# Mutations in a minibinder against a bacterial glyoxalase

Target, a bacterial glyoxalase: MTRASLYLNFAGSSEEALTFYRSVLGGEFLGIMRFRDMPGAPEMSAADAEKVMHMTLPVGDNLMLHASDTLESRGQKLAVGNNFSIMLEPESKAEADRLFSQLSAGGVVEMPMQDMFWGDYYGAFTDRFGVQWMINFANPHSA

Starting binder: SKKKKKKRRKKRKKRILKIMHELVELFLEGKISAEEAVRRLKEALKKEFEGEDDEEDEKEFQNYADSFKYYMIYLQRQ

The two are predicted to dock like this:
Amino acid sequence: MTRASLYLNFAGSSEEALTFYRSVLGGEFLGIMRFRDMPGAPEMSAADAEKVMHMTLPVGDNLMLHASDTLESRGQKLAVGNNFSIMLEPESKAEADRLFSQLSAGGVVEMPMQDMFWGDYYGAFTDRFGVQWMINFANPHSA
Amino acid sequence: SKKKKKKRRKKRKKRILKIMHELVELFLEGKISAEEAVRRLKEALKKEFEGEDDEEDEKEFQNYADSFKYYMIYLQRQ
């Protein structure tokens, strides 16, 4: 079975970002590997050595968030795009409001949570790390 | 116990990191390919986790395998 996951890149904020996501979404990291943990690492600053080489946060049963820090000193340049979003589909309006309120804190609201004419409850934002999200609750009683 | 499992996992981590070190050194010296390094690490992980079948051990195994794979990709791109 083909599985999909998300691999996010940050310019040094992977641990901070995924710690934030864990505080809202729950779960536990599978592990955190830093560049200093990796054998044969080329010479690097102390700051780069502490950056995240790879970490993973499972979200529920069906989403895996991977993250790595880019190393600008090694020619890795991060470009933050606006061409995709992570969609969350909570089971209630209350959970939708919680997710929106907590994840959008310090970011930019693009569309506040609102009822759509077909019955979904939807909102969209960019979080404080530059990651784009959509929250959509499909009301089970709207039929 | 939780304390005993934590200590055992810490010792296992040290052994796995040492194996990773040896494999990366062989790769950087041109003695093995990145593919061969990943294959050998997966074999070593199977040995280290032999008889370990709870969910946390399976997740730990996967994390080591994924991390090494992505590190080898990073090294190849340098």
């Amino acid at each position: 079975m083909t599985r999909a996951s998300l691999y996010l890149n940050f310019a040094g904020s992977s641990e901070e970002a995924l710690t934030f996501y864990r505080s809202v979404l729950g779960g536990e990291f599978l592990g955190i590997m830093r560049f200093r943990d990796m054998p044969g690492a080329p010479e690097m600053s102390a700051a780069d050595a502490e950056k995240v080489m790879h970490m993973t946060l499972p979200v529920g049963d069906n989403l895996m968030l991977h993250a790595s820090d880019t190393l600008e000193s090694r020619g890795q340049k991060l470009a933050v795009g606006n061409n995709f979003s992570i969609m969350l589909e909570p089971e209630s309006k209350a959970e939708a409001d919680r997710l929106f309120s907590q994840l959008s804190a310090g970011g930019v609201v693009e569309m506040p949570m609102q009822d759509m004419f077909w019955g979904d409850y939807y909102g969209a934002f960019t979080d404080r790390f530059g990651v784009q999200w959509m929250i959509n609750f499909a009301n089970p009683h709207s039929a | 116990s939780k304390k005993k499992k934590k200590k055992r996992r810490k010792k296992r981590k040290k052994r796995i990191l040492k194996i990773m070190h040896e494999l990366v050194e062989l790769f950087l010296e041109g003695k093995i390919s990145a593919e061969e390094a990943v294959r050998r690490l997966k074999e070593a992980l199977k040995k280290e986790f032999e008889g370990e079948d709870d969910e946390e051990d399976e997740k730990e195994f996967q994390n080591y395998a994924d991390s090494f794979k992505y590190y080898m990709i990073y090294l190849q791109r340098q």

All structures and changes in binding were predicted by computation rather than measured.

## Helix 3 and the target's strands

The first mutant carried phenylalanine in place of Asn63 and tryptophan in place of Tyr71, and predicted binding rose above that of the starting binder. Asn63 had touched only target Leu30 and Gly31, whereas the phenyl ring lay across two strands, Leu30 to Met33 and His54 to Thr56. Trp71 kept target Met38 and Met53, added Phe35 and Pro39, and hydrogen-bonded to the backbone of Pro39 instead of Ala41. Both rings probably buried more nonpolar surface, and the pair was carried forward as the current lead.

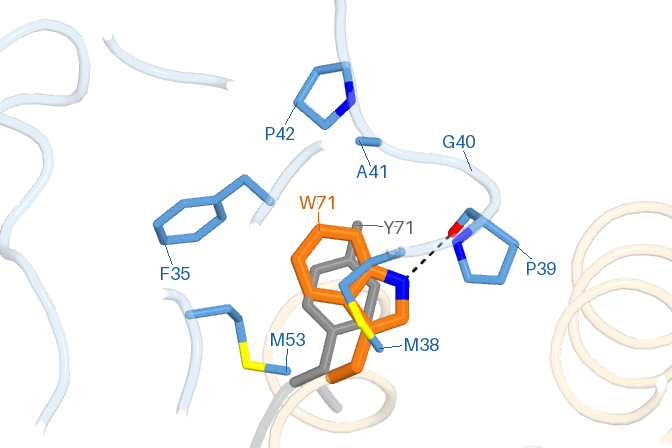
Tryptophan (orange) in place of Tyr71 (gray), with target residues including Phe35, Met38, Pro39 and Met53 in blue. Only one of the repeated predictions is pictured each time, with dashes for its possible hydrogen bonds; the discussion ignores those that don't recur across predictions.

With isoleucine in place of Phe63 and tyrosine in place of Leu75, the target was predicted to be engaged far worse than by the current lead. Phe63 had spanned the strands, while Leu75 had only grazed target Pro39 and Gly40. The mutant could not be positioned reliably, so no new contacts could explain the loss.

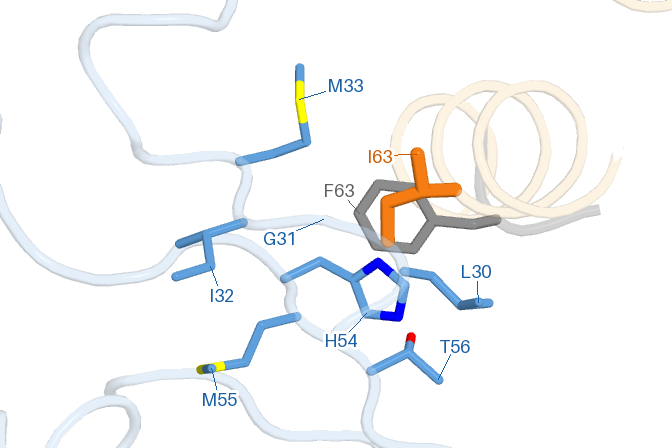
Isoleucine in place of Phe63, with target Leu30 to Met33 and His54 to Thr56.

Predicted binding with methionine in place of Lys13, serine in place of Phe63 and alanine in place of Tyr74 was far worse than that of the current lead. Again no dependable arrangement emerged. The mutations removed two rings, along with the groups that had hydrogen-bonded to target Arg74 and the Ile32 backbone, and any of these losses may have mattered.

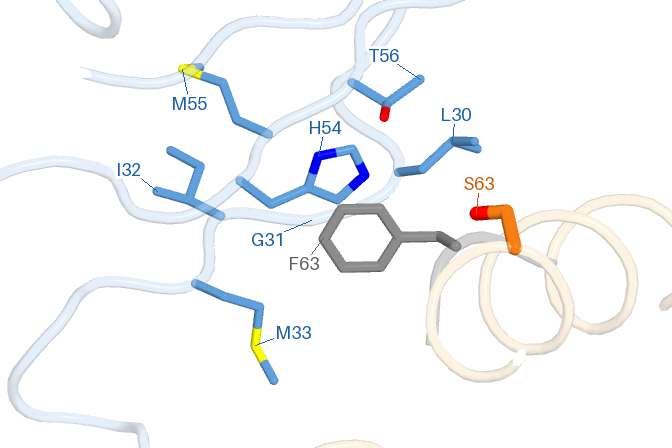
Serine in place of Phe63, overlaid on the earlier design's pose, with target Leu30 to Met33 and His54 to Thr56.

Upon introduction of glycine in place of Ala65, tyrosine in place of Trp71 and asparagine in place of Arg77, the complex was predicted to form less readily than with the current lead. Tyr71 hydrogen-bonded to the backbones of target Pro39 and Ala41 but lost the packing against Phe35 and Ala41. Binder positions 65 and 77 made no persistent contact before or after, although glycine can destabilize a helix.

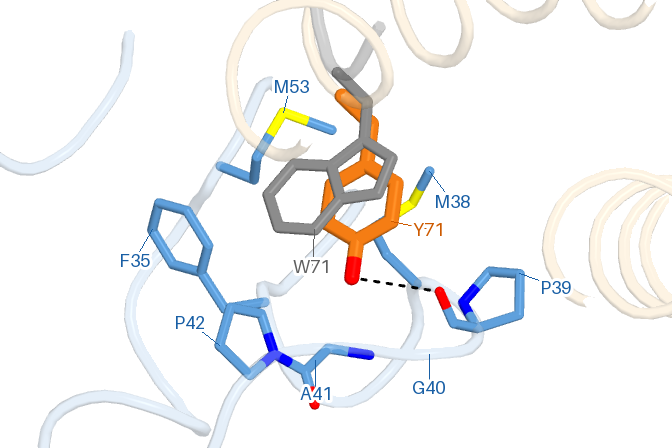
Tyrosine in place of Trp71, with target Phe35, Met38 to Pro42 and Met53.

Glycine in place of Ala44, again with tyrosine in place of Trp71, lowered predicted binding relative to the current lead. Binder position 44 stayed out of the interface, Tyr71 again missed target Phe35, and binder Lys13 lost its bond to target Ile32. The repeated decline suggested that the larger indole suited this site, though a helical glycine accompanied the tyrosine both times.

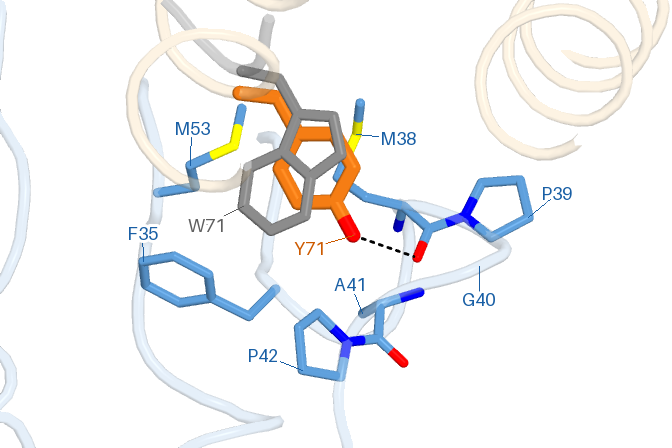
Tyrosine in place of Trp71, among target Phe35, Met38, Ala41 and Met53.

## Helix 1, the target's Pro39 loop and His54

With glutamine in place of Leu17 and lysine in place of Leu28, the target was engaged better in the model than by the current lead. Position 17 exchanged packing against target Met33 for a hydrogen bond to the Asp37 backbone. Leu28 had scarcely reached target Gly40, whereas the longer lysine lay against it and bonded to its backbone. Both polar side chains plausibly suited exposed main-chain groups, and both were kept.

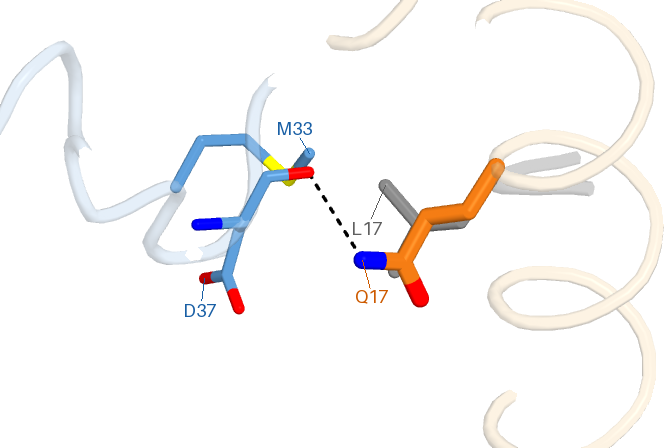
Glutamine in place of Leu17, with target Met33 and Asp37.

Computed binding with aspartate in place of Lys28 and histidine in place of Asp66 was worse than that of the current lead. Aspartate, short and unable to donate a hydrogen bond when charged, lost touch with target Gly40. Position 66 only brushed target His54 in either form, making position 28 the likelier, though unproven, cause.

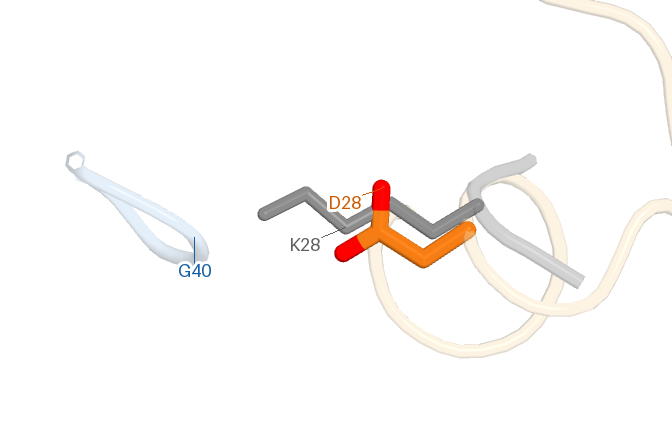
Aspartate in place of Lys28, with target Gly40.

Upon introduction of aspartate in place of His21 and histidine in place of Tyr70, the complex was expected to form less readily than with the current lead. His70 retained target Tyr7 and His54, but Asp21 kept little of the former ring's contact with target Pro39. Binder Lys13 and Gln17 also lost their polar links to target Ile32 and Asp37, suggesting that helix 1 had loosened.

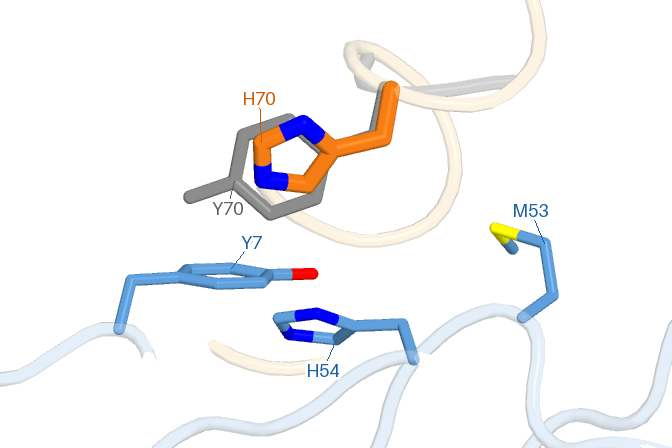
Histidine in place of Tyr70, with target Tyr7, Met53 and His54.

## The target surface from Leu30 to Phe35

Arginine in place of Lys13, leucine in place of Glu60 and tryptophan in place of Tyr74 raised predicted binding above that of the current lead. Arg13 reproduced the lysine's contacts with the target: a hydrogen bond to the Ile32 backbone, packing against Met33 and a salt bridge with Asp37. Leu60 reached target Leu30, where glutamate had made no lasting contact. Trp74 gave up a hydrogen bond to target Arg74 but rested against it, kept Pro42 and added Phe35. Binder Tyr64 also met target Met33. Broader nonpolar contact probably explained the gain, and all three mutations were retained.

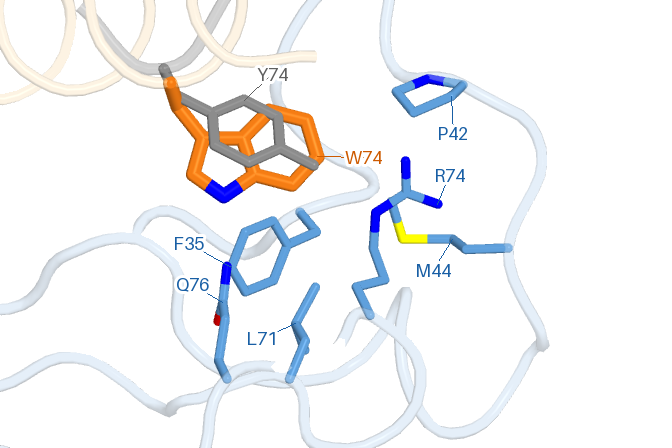
Tryptophan in place of Tyr74, with target residues including Phe35, Pro42 and Arg74.

With asparagine in place of Leu60 and leucine in place of Phe63, modelled engagement was worse than for the current lead. Asn60 let go of target Leu30, and Leu63 touched only target Gly31 and Met33, apparently too small to bridge both strands. Binder Arg13 lost its contacts too, and a new salt bridge from binder Lys59 to target Glu28 did not compensate.

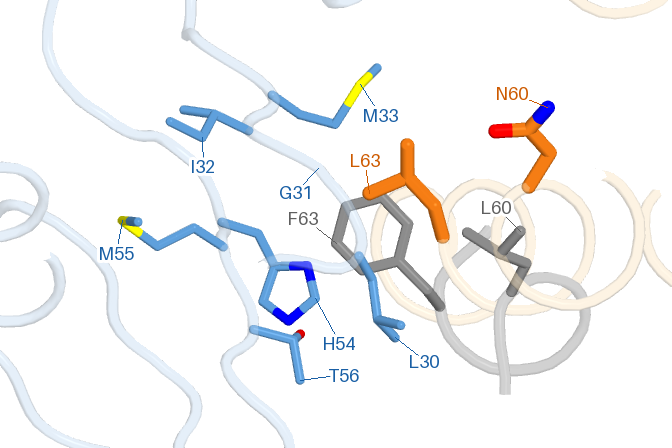
Leucine in place of Phe63 and asparagine in place of Leu60, with target Leu30 to Met33 and His54 to Thr56.

Predicted binding with histidine in place of Phe63 and phenylalanine in place of Tyr70 was far worse than that of the current lead. His63 hydrogen-bonded to target Thr56 but covered only Leu30 and Gly31, while binder Arg13 and Gln17 lost their polar contacts. Since Phe70 still met target Tyr7 and His54, the smaller, more polar ring at position 63 seemed the likelier cause.

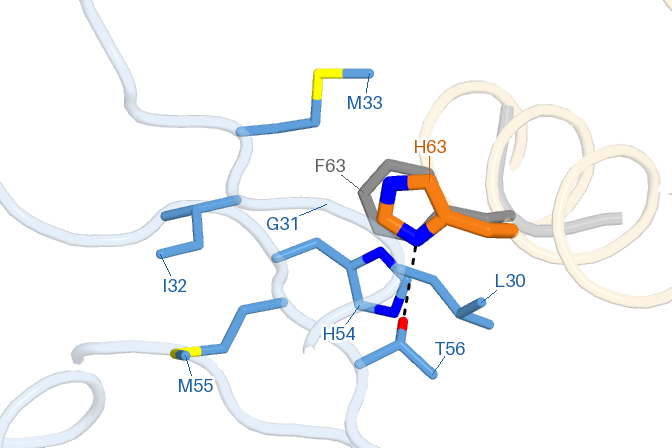
Histidine in place of Phe63, with target Leu30 to Met33 and His54 to Thr56.

Upon introduction of lysine in place of Arg13 and tyrosine in place of Val24, the complex was predicted to form about as readily as with the current lead. Lysine preserved the bonds to target Ile32 and Asp37, though not the packing against Met33. Tyr24 kept target Pro39 and gained Gly40 as binder Lys28 lost it, perhaps an even exchange. Neither mutation was kept.

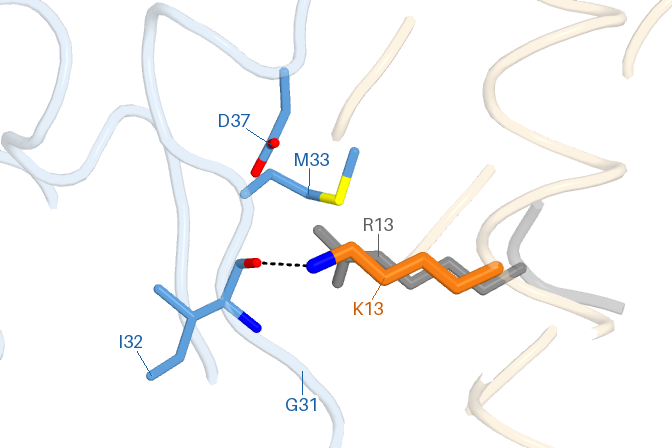
Lysine in place of Arg13, with target Gly31, Ile32, Met33 and Asp37.

## Along helix 3 and its borders

Tryptophan in place of Lys59 and serine in place of Trp71 sent predicted binding far below that of the current lead. Trp59 extended from target Leu30 to Pro58 and Met64. Ser71, however, retained only target Met38 and Pro39, losing Phe35, Ala41, Met53 and the backbone hydrogen bond, and binder Arg13 disengaged. Extra contact at the edge apparently could not replace the indole.

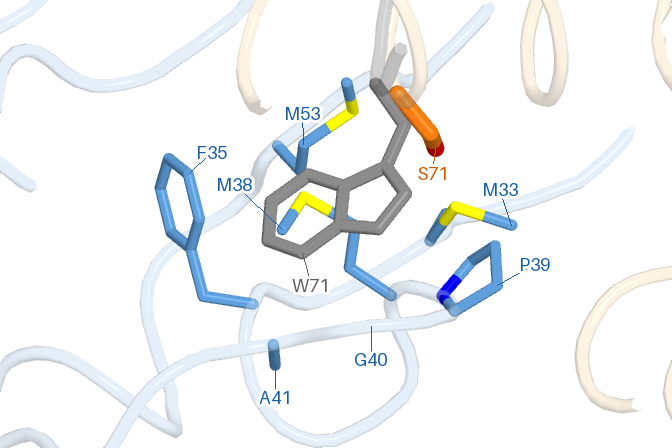
Serine in place of Trp71, with target residues including Phe35, Met38, Pro39 and Met53.

With lysine in place of Gln17 and aspartate in place of Lys59, the target was predicted to be engaged about as well as by the current lead. Lys17 traded the backbone hydrogen bond at target Asp37 for a salt bridge, while Asp59 kept target Leu30 and added Met64. Both positions seemed tolerant of altered charge, and the current lead stood.

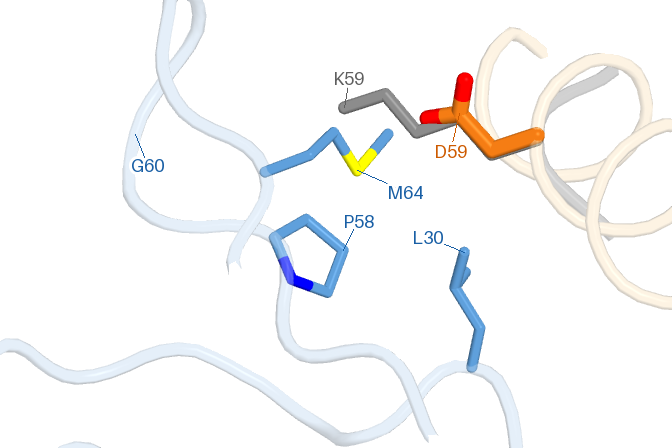
Aspartate in place of Lys59, with target Leu30, Pro58, Gly60 and Met64.

Computed binding with methionine in place of Gln17 and isoleucine in place of Tyr70 was better than that of the current lead. Met17 gave up the bond to target Asp37 and settled against Met33, which binder Ser67 now also touched. Ile70 kept target Tyr7 and His54 and added Met53. Nonpolar packing around the two target methionines may have outweighed the lost bond, and both mutations were carried forward.

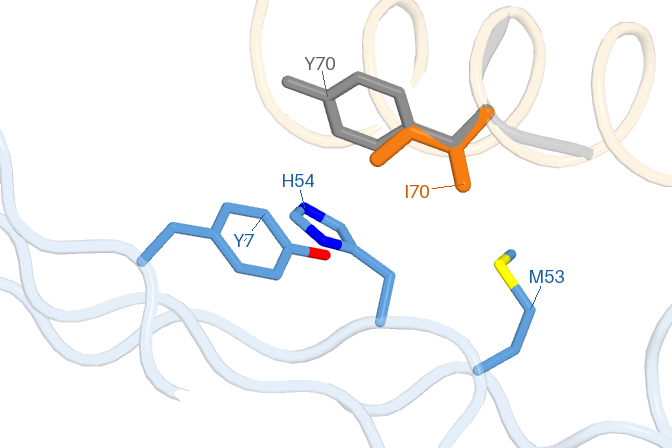
Isoleucine in place of Tyr70, with target Tyr7, Met53 and His54.

Upon introduction of leucine in place of Val24, valine in place of Ser67 and tryptophan in place of Gln78, the complex was predicted to form far less readily than with the current lead. Leu24 and Val67 kept target Pro39 and Met33, respectively. Trp78 replaced a hydrogen bond to target Arg74 with packing against Met38, Pro42, Met44 and Arg74, but binder Arg13 lost all its contacts. The added bulk may have shifted the binder, although the contacts did not fully explain so large a decline.

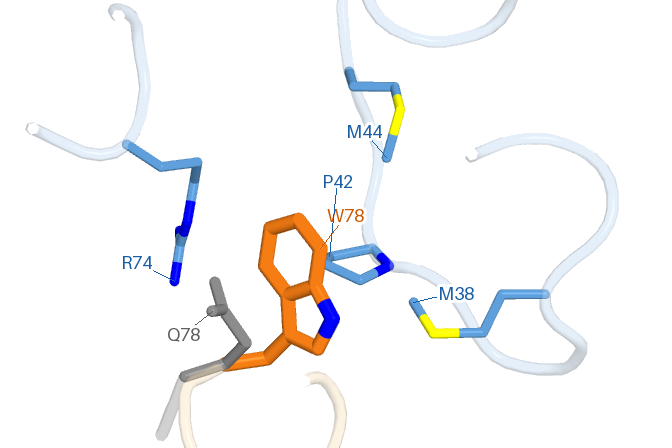
Tryptophan in place of Gln78, with target Met38, Pro42, Met44 and Arg74.

## The interface as a whole

The best design differed from the start by Arg13, Met17, Lys28, Leu60, Phe63, Ile70, Trp71 and Trp74. Its interface was modelled with confidence, and its predicted binding was far better than the starting binder's.

Final binder: SKKKKKKRRKKRRKRIMKIMHELVELFKEGKISAEEAVRRLKEALKKEFEGEDDEEDEKLFQFYADSFKIWMIWLQRQ

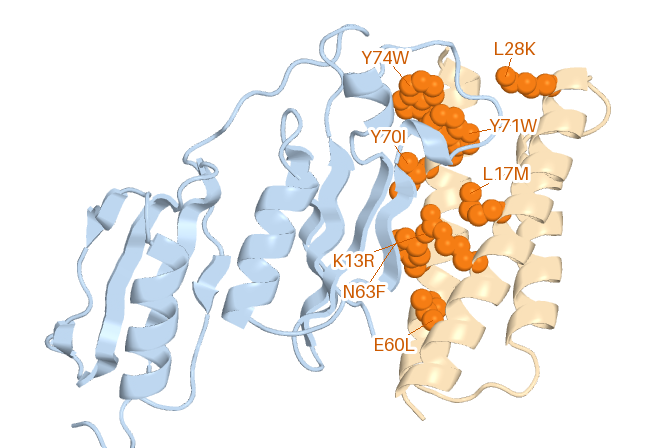
The final complex, with the target pale blue, the binder pale orange and side chains that differ from the start as orange spheres.

The predictions favored two aromatic anchors on binder helix 3: phenylalanine at 63, across the target's strands, and tryptophan at 71, among target Phe35, Met38, Pro39 and Met53. Every mutant that replaced either fared worse, though always alongside other mutations. Nonpolar side chains at binder positions 17, 60, 70 and 74 accompanied gains, meeting target Met33, Leu30, Met53 and Phe35, respectively, and position 70 did not need a ring.

On helix 1, the predictions favored arginine or lysine at 13, reaching target Ile32 and Asp37, and lysine at 28 beside target Gly40. They disfavored smaller or more polar anchors and, less certainly, aspartate at binder position 21 or 28 and glycine within helices. Mutants that gained packing at the edges while dislodging position 13 were also predicted to bind worse.